# Reshaping a minibinder against cysteine dioxygenase

A tryptophan on a loop, beside strands rich in valine and isoleucine, marks this site on a cysteine dioxygenase from Actinomycetes. The binder is a helical protein of 91 residues.

Target sequence: MERGVLLAAAVADDSDWLDPQYQERPETRDWVLYPVHRASDGHLSILVAVFRAGVSTPVHNHGAWAVVGVYRGRERETWYRRLDDGRVPGRARLQVADTFVNPRGTVTVVPDGTIHSVEALDGTDAISIHVYGTDILTQNRSTFDLRTGSEAPFRPDFTDLGSER

Starting binder: SFEERLRRLEEFFEAFAEDAERSLRERGFSDEEIAEVKRQAREAQREYREEFEDADRKGVSEEELEILARALLFGYVMNVLRILHEAARRR

The two are predicted to dock like this:
Amino acid sequence: MERGVLLAAAVADDSDWLDPQYQERPETRDWVLYPVHRASDGHLSILVAVFRAGVSTPVHNHGAWAVVGVYRGRERETWYRRLDDGRVPGRARLQVADTFVNPRGTVTVVPDGTIHSVEALDGTDAISIHVYGTDILTQNRSTFDLRTGSEAPFRPDFTDLGSER
Amino acid sequence: SFEERLRRLEEFFEAFAEDAERSLRERGFSDEEIAEVKRQAREAQREYREEFEDADRKGVSEEELEILARALLFGYVMNVLRILHEAARRR
């Protein structure tokens, strides 16, 4: 499935509409993930991610589709192709398939099964909004280590901004 | 199919709008404030439905329809979050 790219007027808007609490990152952390919405039926969730300039996420998947909009800064997104057949537990051979630069206002449709990483560019924090077709906080998914050719469960550390009421 | 994708898209719109309304009620927004948020969300939903229908009439592929549906869902979510932010700021 191919990458879809759109410009969303709401994300490209110059007004400072995103709640400031989702835009903060302590200097001691390379990134912060804010779970800002979780649908009660588990079919949708929304994160805001704040990345320190120059920081890259682990190589990972989602276990569902995602749509990502860049709110501030620029992000480099790298997609990987899996070369092995997945039959050896814990092993995954990956090859870079494509690389994109996503400036503010870019909306990227990320198909289910995509393996990718995201790197904040420029000298400022990058902020992006992520919509997932699952409750990403509980979703089984993987991280990948390109150097060792390994695949492991992915358990990111989410910042809890509050529980659902 | 187009009809199945449209149905799913509208179900997502409605479910997200219901969650937003519930959040506003729990935060103590007035019936009038909630009604205005709902009006704006319905307008956004109508606009995105029309865009999706127009793409289908133009004969875009099933793959392109899937990509468009996900992009429109994202746009709707962003519009509702913006509407909620503006409503909260006015309090």

All structures and outcomes here are computed, and no experiment supports them. Each mutant is made from, and compared with, the best binder so far, called the template.

## E26R+R27A

What happens when an arginine moves one place back in helix 1? The mutant is far less likely to bind, by the model. Binder Arg27 rests against target Arg165 in the template, while Glu26 has no lasting partner. The mutant cannot be placed reliably, so the cause stays unclear.

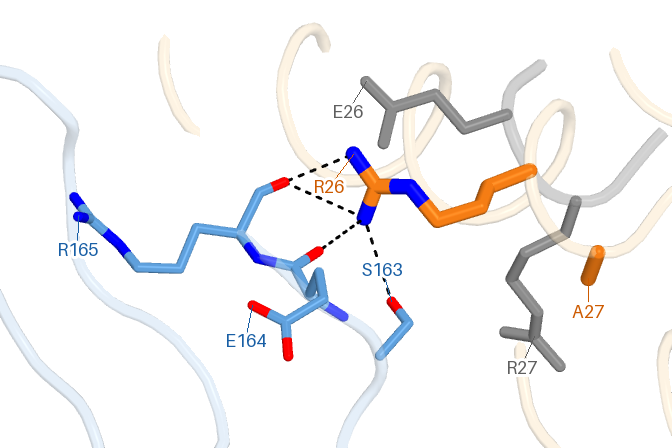
E26R+R27A near target Ser163, Glu164 and Arg165, with old side chains gray, new ones orange and target residues blue. In every panel, a dashed line is a polar contact in that particular model; the text follows the consensus of the predictions, so the two can differ.

## R70Q+H85A

How do glutamine and alanine fare in helix 3? They perform about the same in silico, and the template stays. Gln70 keeps the arginine's contact with target Trp65 but not Val109. Ala85 only grazes target Trp17 and loses the histidine's hydrogen bond to its backbone. Binder Arg89 takes up such a bond, which may compensate.

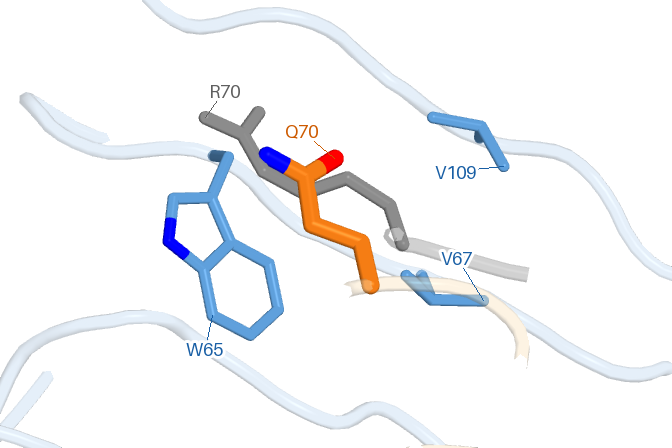
R70Q beside target Trp65, Val67 and Val109.

## F16N+E26D

What if helix 1 trades a ring for an amide and shortens an acid? The calculation strongly disfavors the pair. Binder Phe16 lies against target His37 and Ile46, whereas Glu26 makes no regular contact. No dependable pose emerges, but a small polar asparagine would plausibly cover that patch poorly.

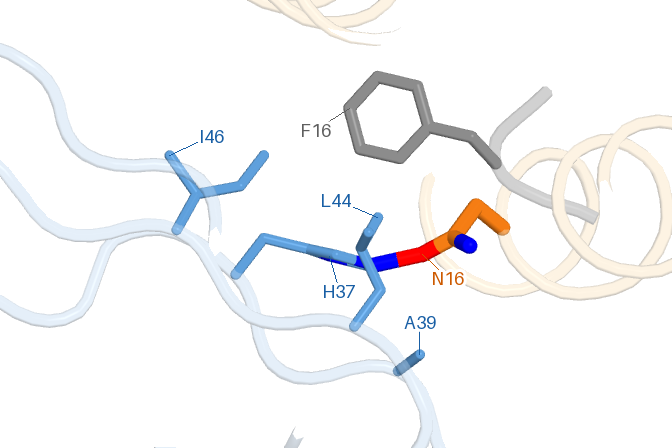
F16N among target His37, Ala39, Leu44 and Ile46.

## E66R+R70H

And if helix 3 carries its arginine one turn earlier, with histidine in the old place? This mutant underperforms in silico. In the template, Glu66 has no stable partner and Arg70 leans on target Trp65 and Val109. Histidine may lack the reach, though the mutant's placement is too uncertain to tell.

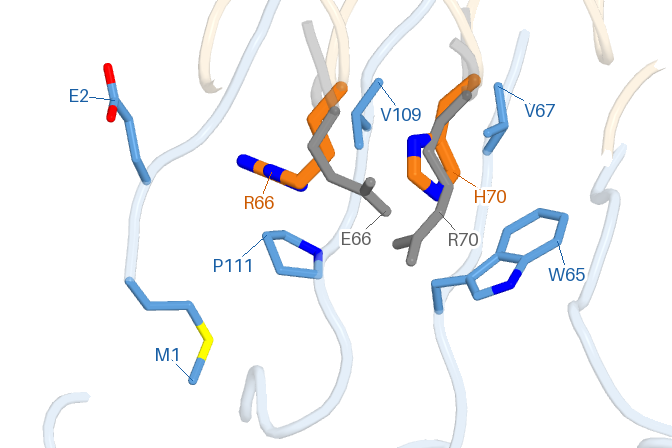
E66R+R70H near target Glu2, Trp65, Val109 and Pro111.

## E26Y+R27W

What do neighboring aromatic rings do in helix 1? By the model, they make binding much less likely, and no trustworthy pose results. Binder Arg27, which touches target Arg165, is again replaced along with the unengaged Glu26, so neither position can be blamed alone.

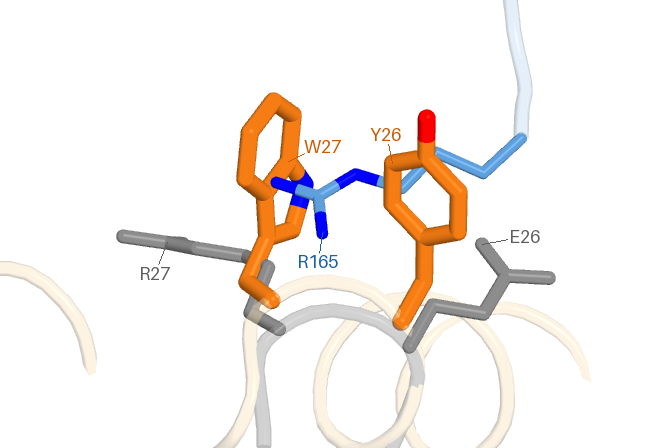
E26Y+R27W laid onto the template's pose, beside target Arg165.

## E63L+F74S

How does helix 3 respond to leucine for an acid and serine for a ring? The mutant is heavily disfavored by the calculation and has no reliable pose. Removing Glu63 should ease repulsion from target Glu2. However, binder Phe74 fills a pocket of target Val11, Val67, Val68, Gly69, Val107, Ile129 and Val131, and serine probably leaves that greasy space empty.

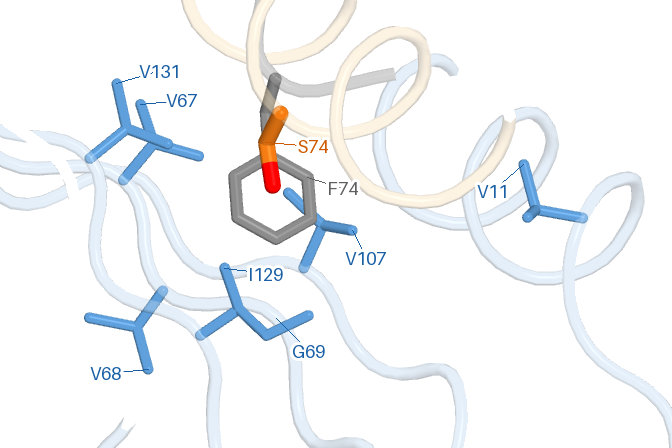
F74S surrounded by target Val11, Val67, Val107, Ile129 and Val131.

## F12I+F74Y

What follows when two phenylalanines become isoleucine and tyrosine? The mutant far outperforms the starting binder in silico and becomes the template. On helix 3, Tyr74 keeps most of the pocket contacts and adds hydrogen bonds to the backbone of target Gly69 and Ile129. On helix 1, Ile12 retains target Leu44 and also reaches His43. A hydroxyl that finds backbone partners inside a nonpolar pocket is an attractive explanation, although neither mutation is tested alone.

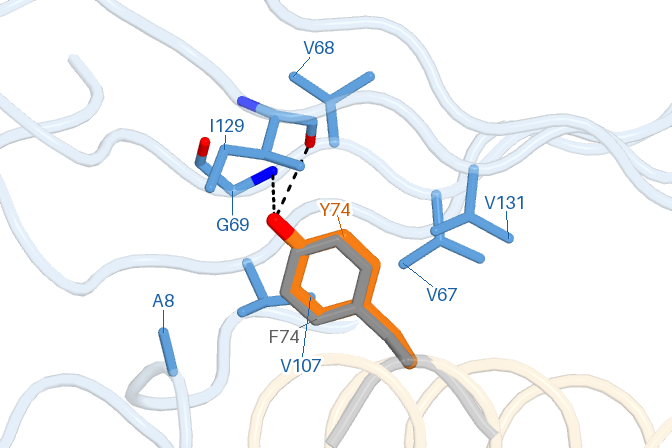
F74Y with target Val67, Gly69, Val107, Ile129 and Val131.

## D19E+M78I

Do two conservative mutations make a difference? Yes, the calculation disfavors them by a wide margin. Glu19 on helix 1 meets target His37 as the aspartate does. Ile78 on helix 3 keeps target Trp17 and Ile129 but loses Ala10, while binder Arg82 gains target Ala12. Branched isoleucine may fit less well than flexible methionine, but these small changes hardly explain the drop.

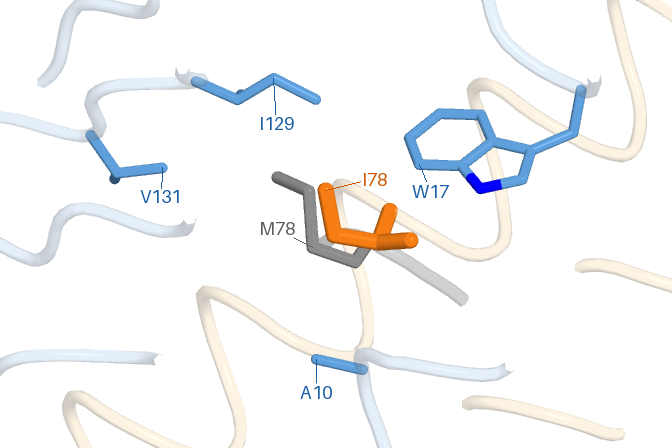
M78I near target Ala10, Trp17, Ile129 and Val131.

## R70A+R82K

What if two arginines in helix 3 become alanine and lysine? Modelled binding becomes far less likely. Ala70 touches target Val109 but no longer Trp65. Lys82 stays on target Trp17, leaves Ala10 and forms a salt bridge with Asp13. That charge pair apparently cannot repay the lost packing.

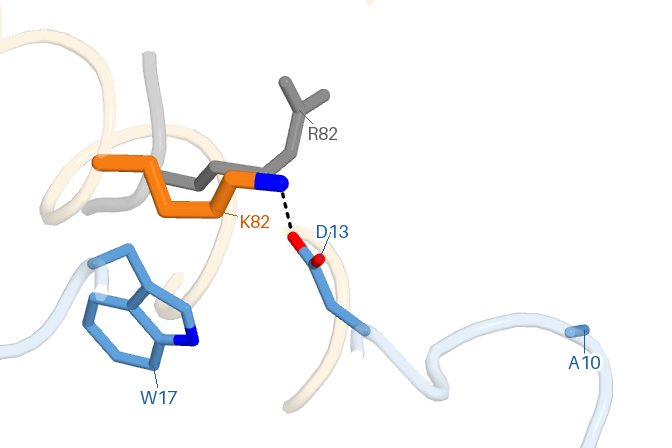
R82K beside target Ala10, Asp13 and Trp17.

## Y74T+G75S

How do small hydroxyl side chains serve in the middle of helix 3? They underperform severely in silico. Of the tyrosine's pocket contacts, Thr74 keeps only target Val67 and Val131, and the backbone hydrogen bonds vanish. Ser75 brushes target Ala8, where glycine has no persistent contact. A hydroxyl seems to need the ring's length to reach its partners.

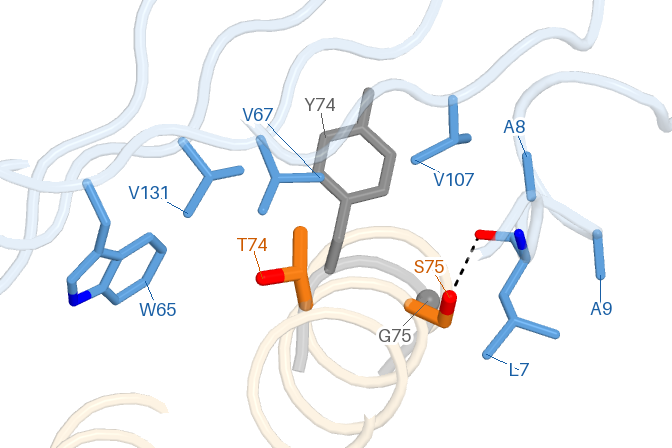
Y74T+G75S near target Ala8, Val67, Val107 and Val131.

## F16D+R70H

What comes of an acid in helix 1 together with a histidine in helix 3? The model finds this mutant much less likely to bind. Asp16 gives up the ring's contacts with target His37, Leu44 and Ile46, and His70 loses target Trp65 and Val109. The binder shifts, and its His85 no longer bonds to the backbone of target Trp17. Burying a charge on the leucine and isoleucine patch is probably costly.

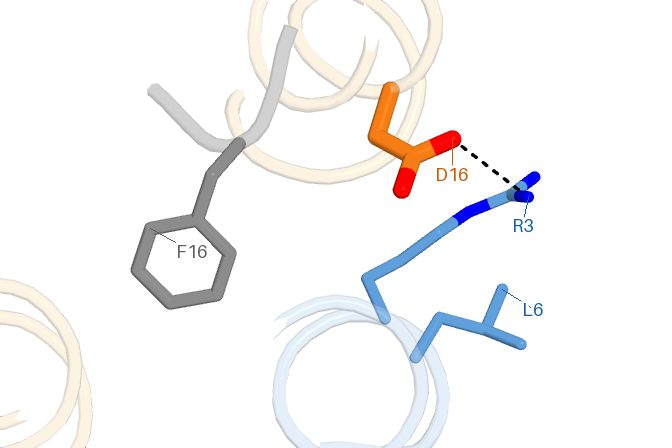
F16D with the old binder laid onto the new pose, showing target Arg3 and Leu6.

## R70A+A71L

What happens when bulk moves one position along helix 3? The result is sharply disfavored by the calculation. Ala70 loses target Trp65 and merely skims Val67 and Val109. Leu71 meets target Leu7 and Val109, in place of the alanine's contact with Leu6. Every mutant whose position 70 is seen to leave Trp65 fares poorly, hinting that this contact matters, though each carries another mutation.

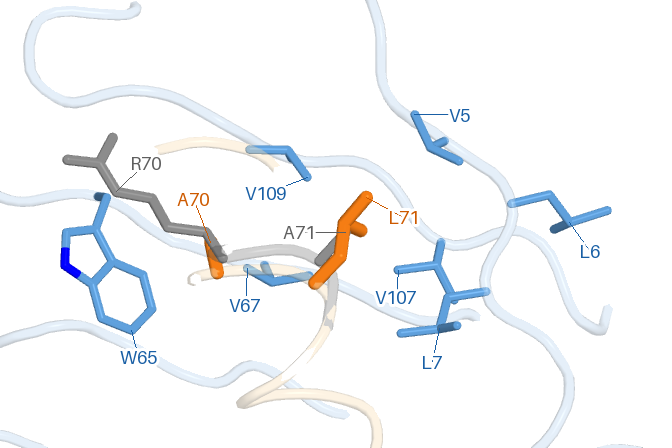
R70A+A71L among target Leu6, Leu7, Trp65, Val67 and Val109.

## E11R+F13Q

How does helix 1 take a charge reversal and a glutamine in place of a ring? The calculation favors this mutant, which becomes the template. Neither position holds a contact with the target before or after, although binder Tyr74 now also touches target Leu7. The effect may be indirect, and the contacts do not settle it.

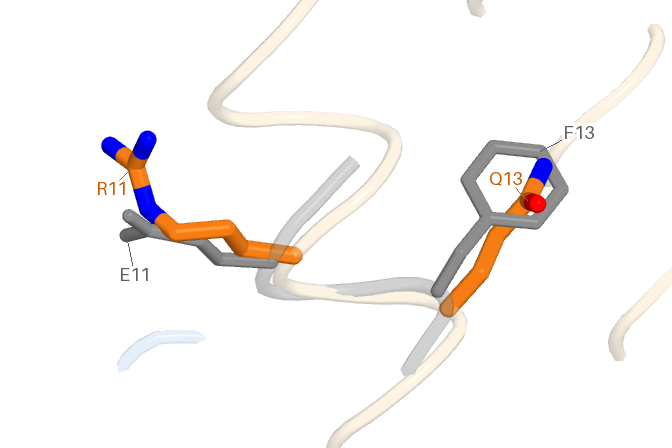
E11R+F13Q, with no target residue near enough to draw.

## L72I+Y74V

What do isoleucine and valine bring to helix 3? The mutant falls far short of the template in silico. Position 72 stays off the interface. Val74 still meets target Val67, Val107, Ile129 and Val131, but loses Leu7, Val68, Gly69 and the backbone hydrogen bonds.

The pose moves, giving hydrogen bonds from binder Asp19 to target His37 and from binder His85 to the backbone of target Asp16. Meanwhile binder Phe16, Arg70 and Leu73 part from target Leu44, Val109 and Trp65, respectively. Being hydrophobic appears insufficient for this pocket.

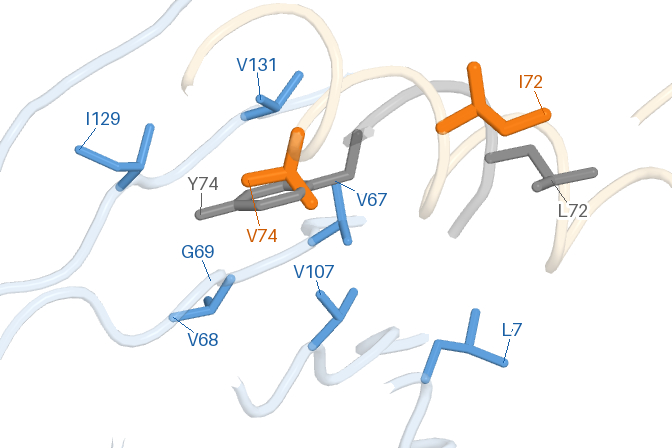
L72I+Y74V near target Leu7, Val67, Gly69, Val107 and Ile129.

## Y48I+H85W

What if helix 2 loses a ring while helix 3 gets a larger one? The modelled chance of binding is about unchanged, so the template stays. Ile48 drops the tyrosine's faint contacts with target Ala8 and Ala10. Trp85 spreads over target Trp17, Leu18, Asp19, Tyr22 and Val36, but lacks the histidine's backbone hydrogen bond.

Elsewhere, binder Tyr74 leaves target Leu7, binder Arg82 loses its bond to the backbone of target Ala10, and binder Glu86 escapes the like charge of target Asp14. Gains and losses may cancel.

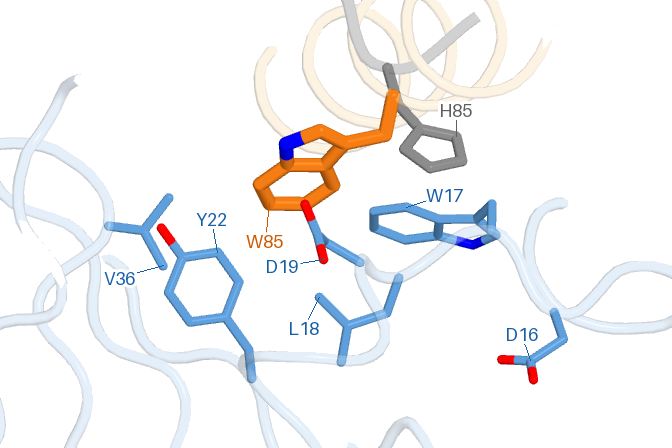
H85W against target Trp17, Leu18, Asp19, Tyr22 and Val36.

## E11R+F12I+F13Q+F74Y

The best design overall carries these four mutations and is far more likely to bind than the starting binder, by the model, with a confidently predicted interface.

Final binder: SFEERLRRLERIQEAFAEDAERSLRERGFSDEEIAEVKRQAREAQREYREEFEDADRKGVSEEELEILARALLYGYVMNVLRILHEAARRR

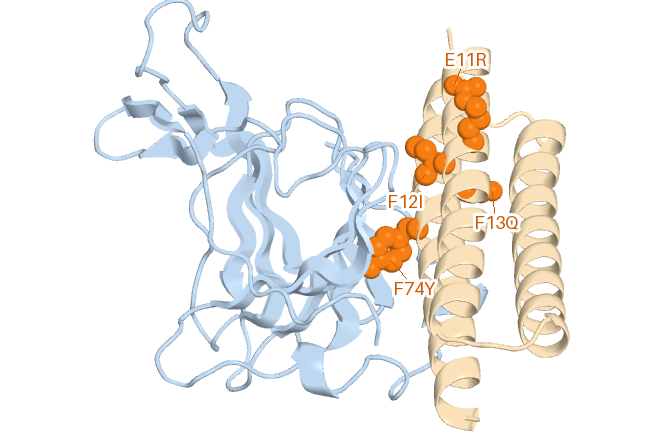
The final complex, with the target pale blue, the binder pale orange and the side chains that differ from the start as orange spheres.

What does this target want from a binder? The predictions favor tyrosine at binder position 74, its ring in the valine-rich pocket and its hydroxyl reaching the backbone of target Gly69 and Ile129. They also favor nonpolar cover from binder Phe16 and Ile12 around target Leu44, and a long side chain at 70, arginine or perhaps glutamine, against target Trp65. Around target Trp17, they favor keeping binder Met78 and Arg82, while position 85 tolerates alanine or tryptophan. Off the interface, Arg11 with Gln13 is preferred.

The calculation disfavors mutants with small residues at 74, small polar ones at 16, alanine or histidine at 70, or joint replacement of binder Glu26 and Arg27. Because all mutations come in pairs, each preference at a single position remains an inference.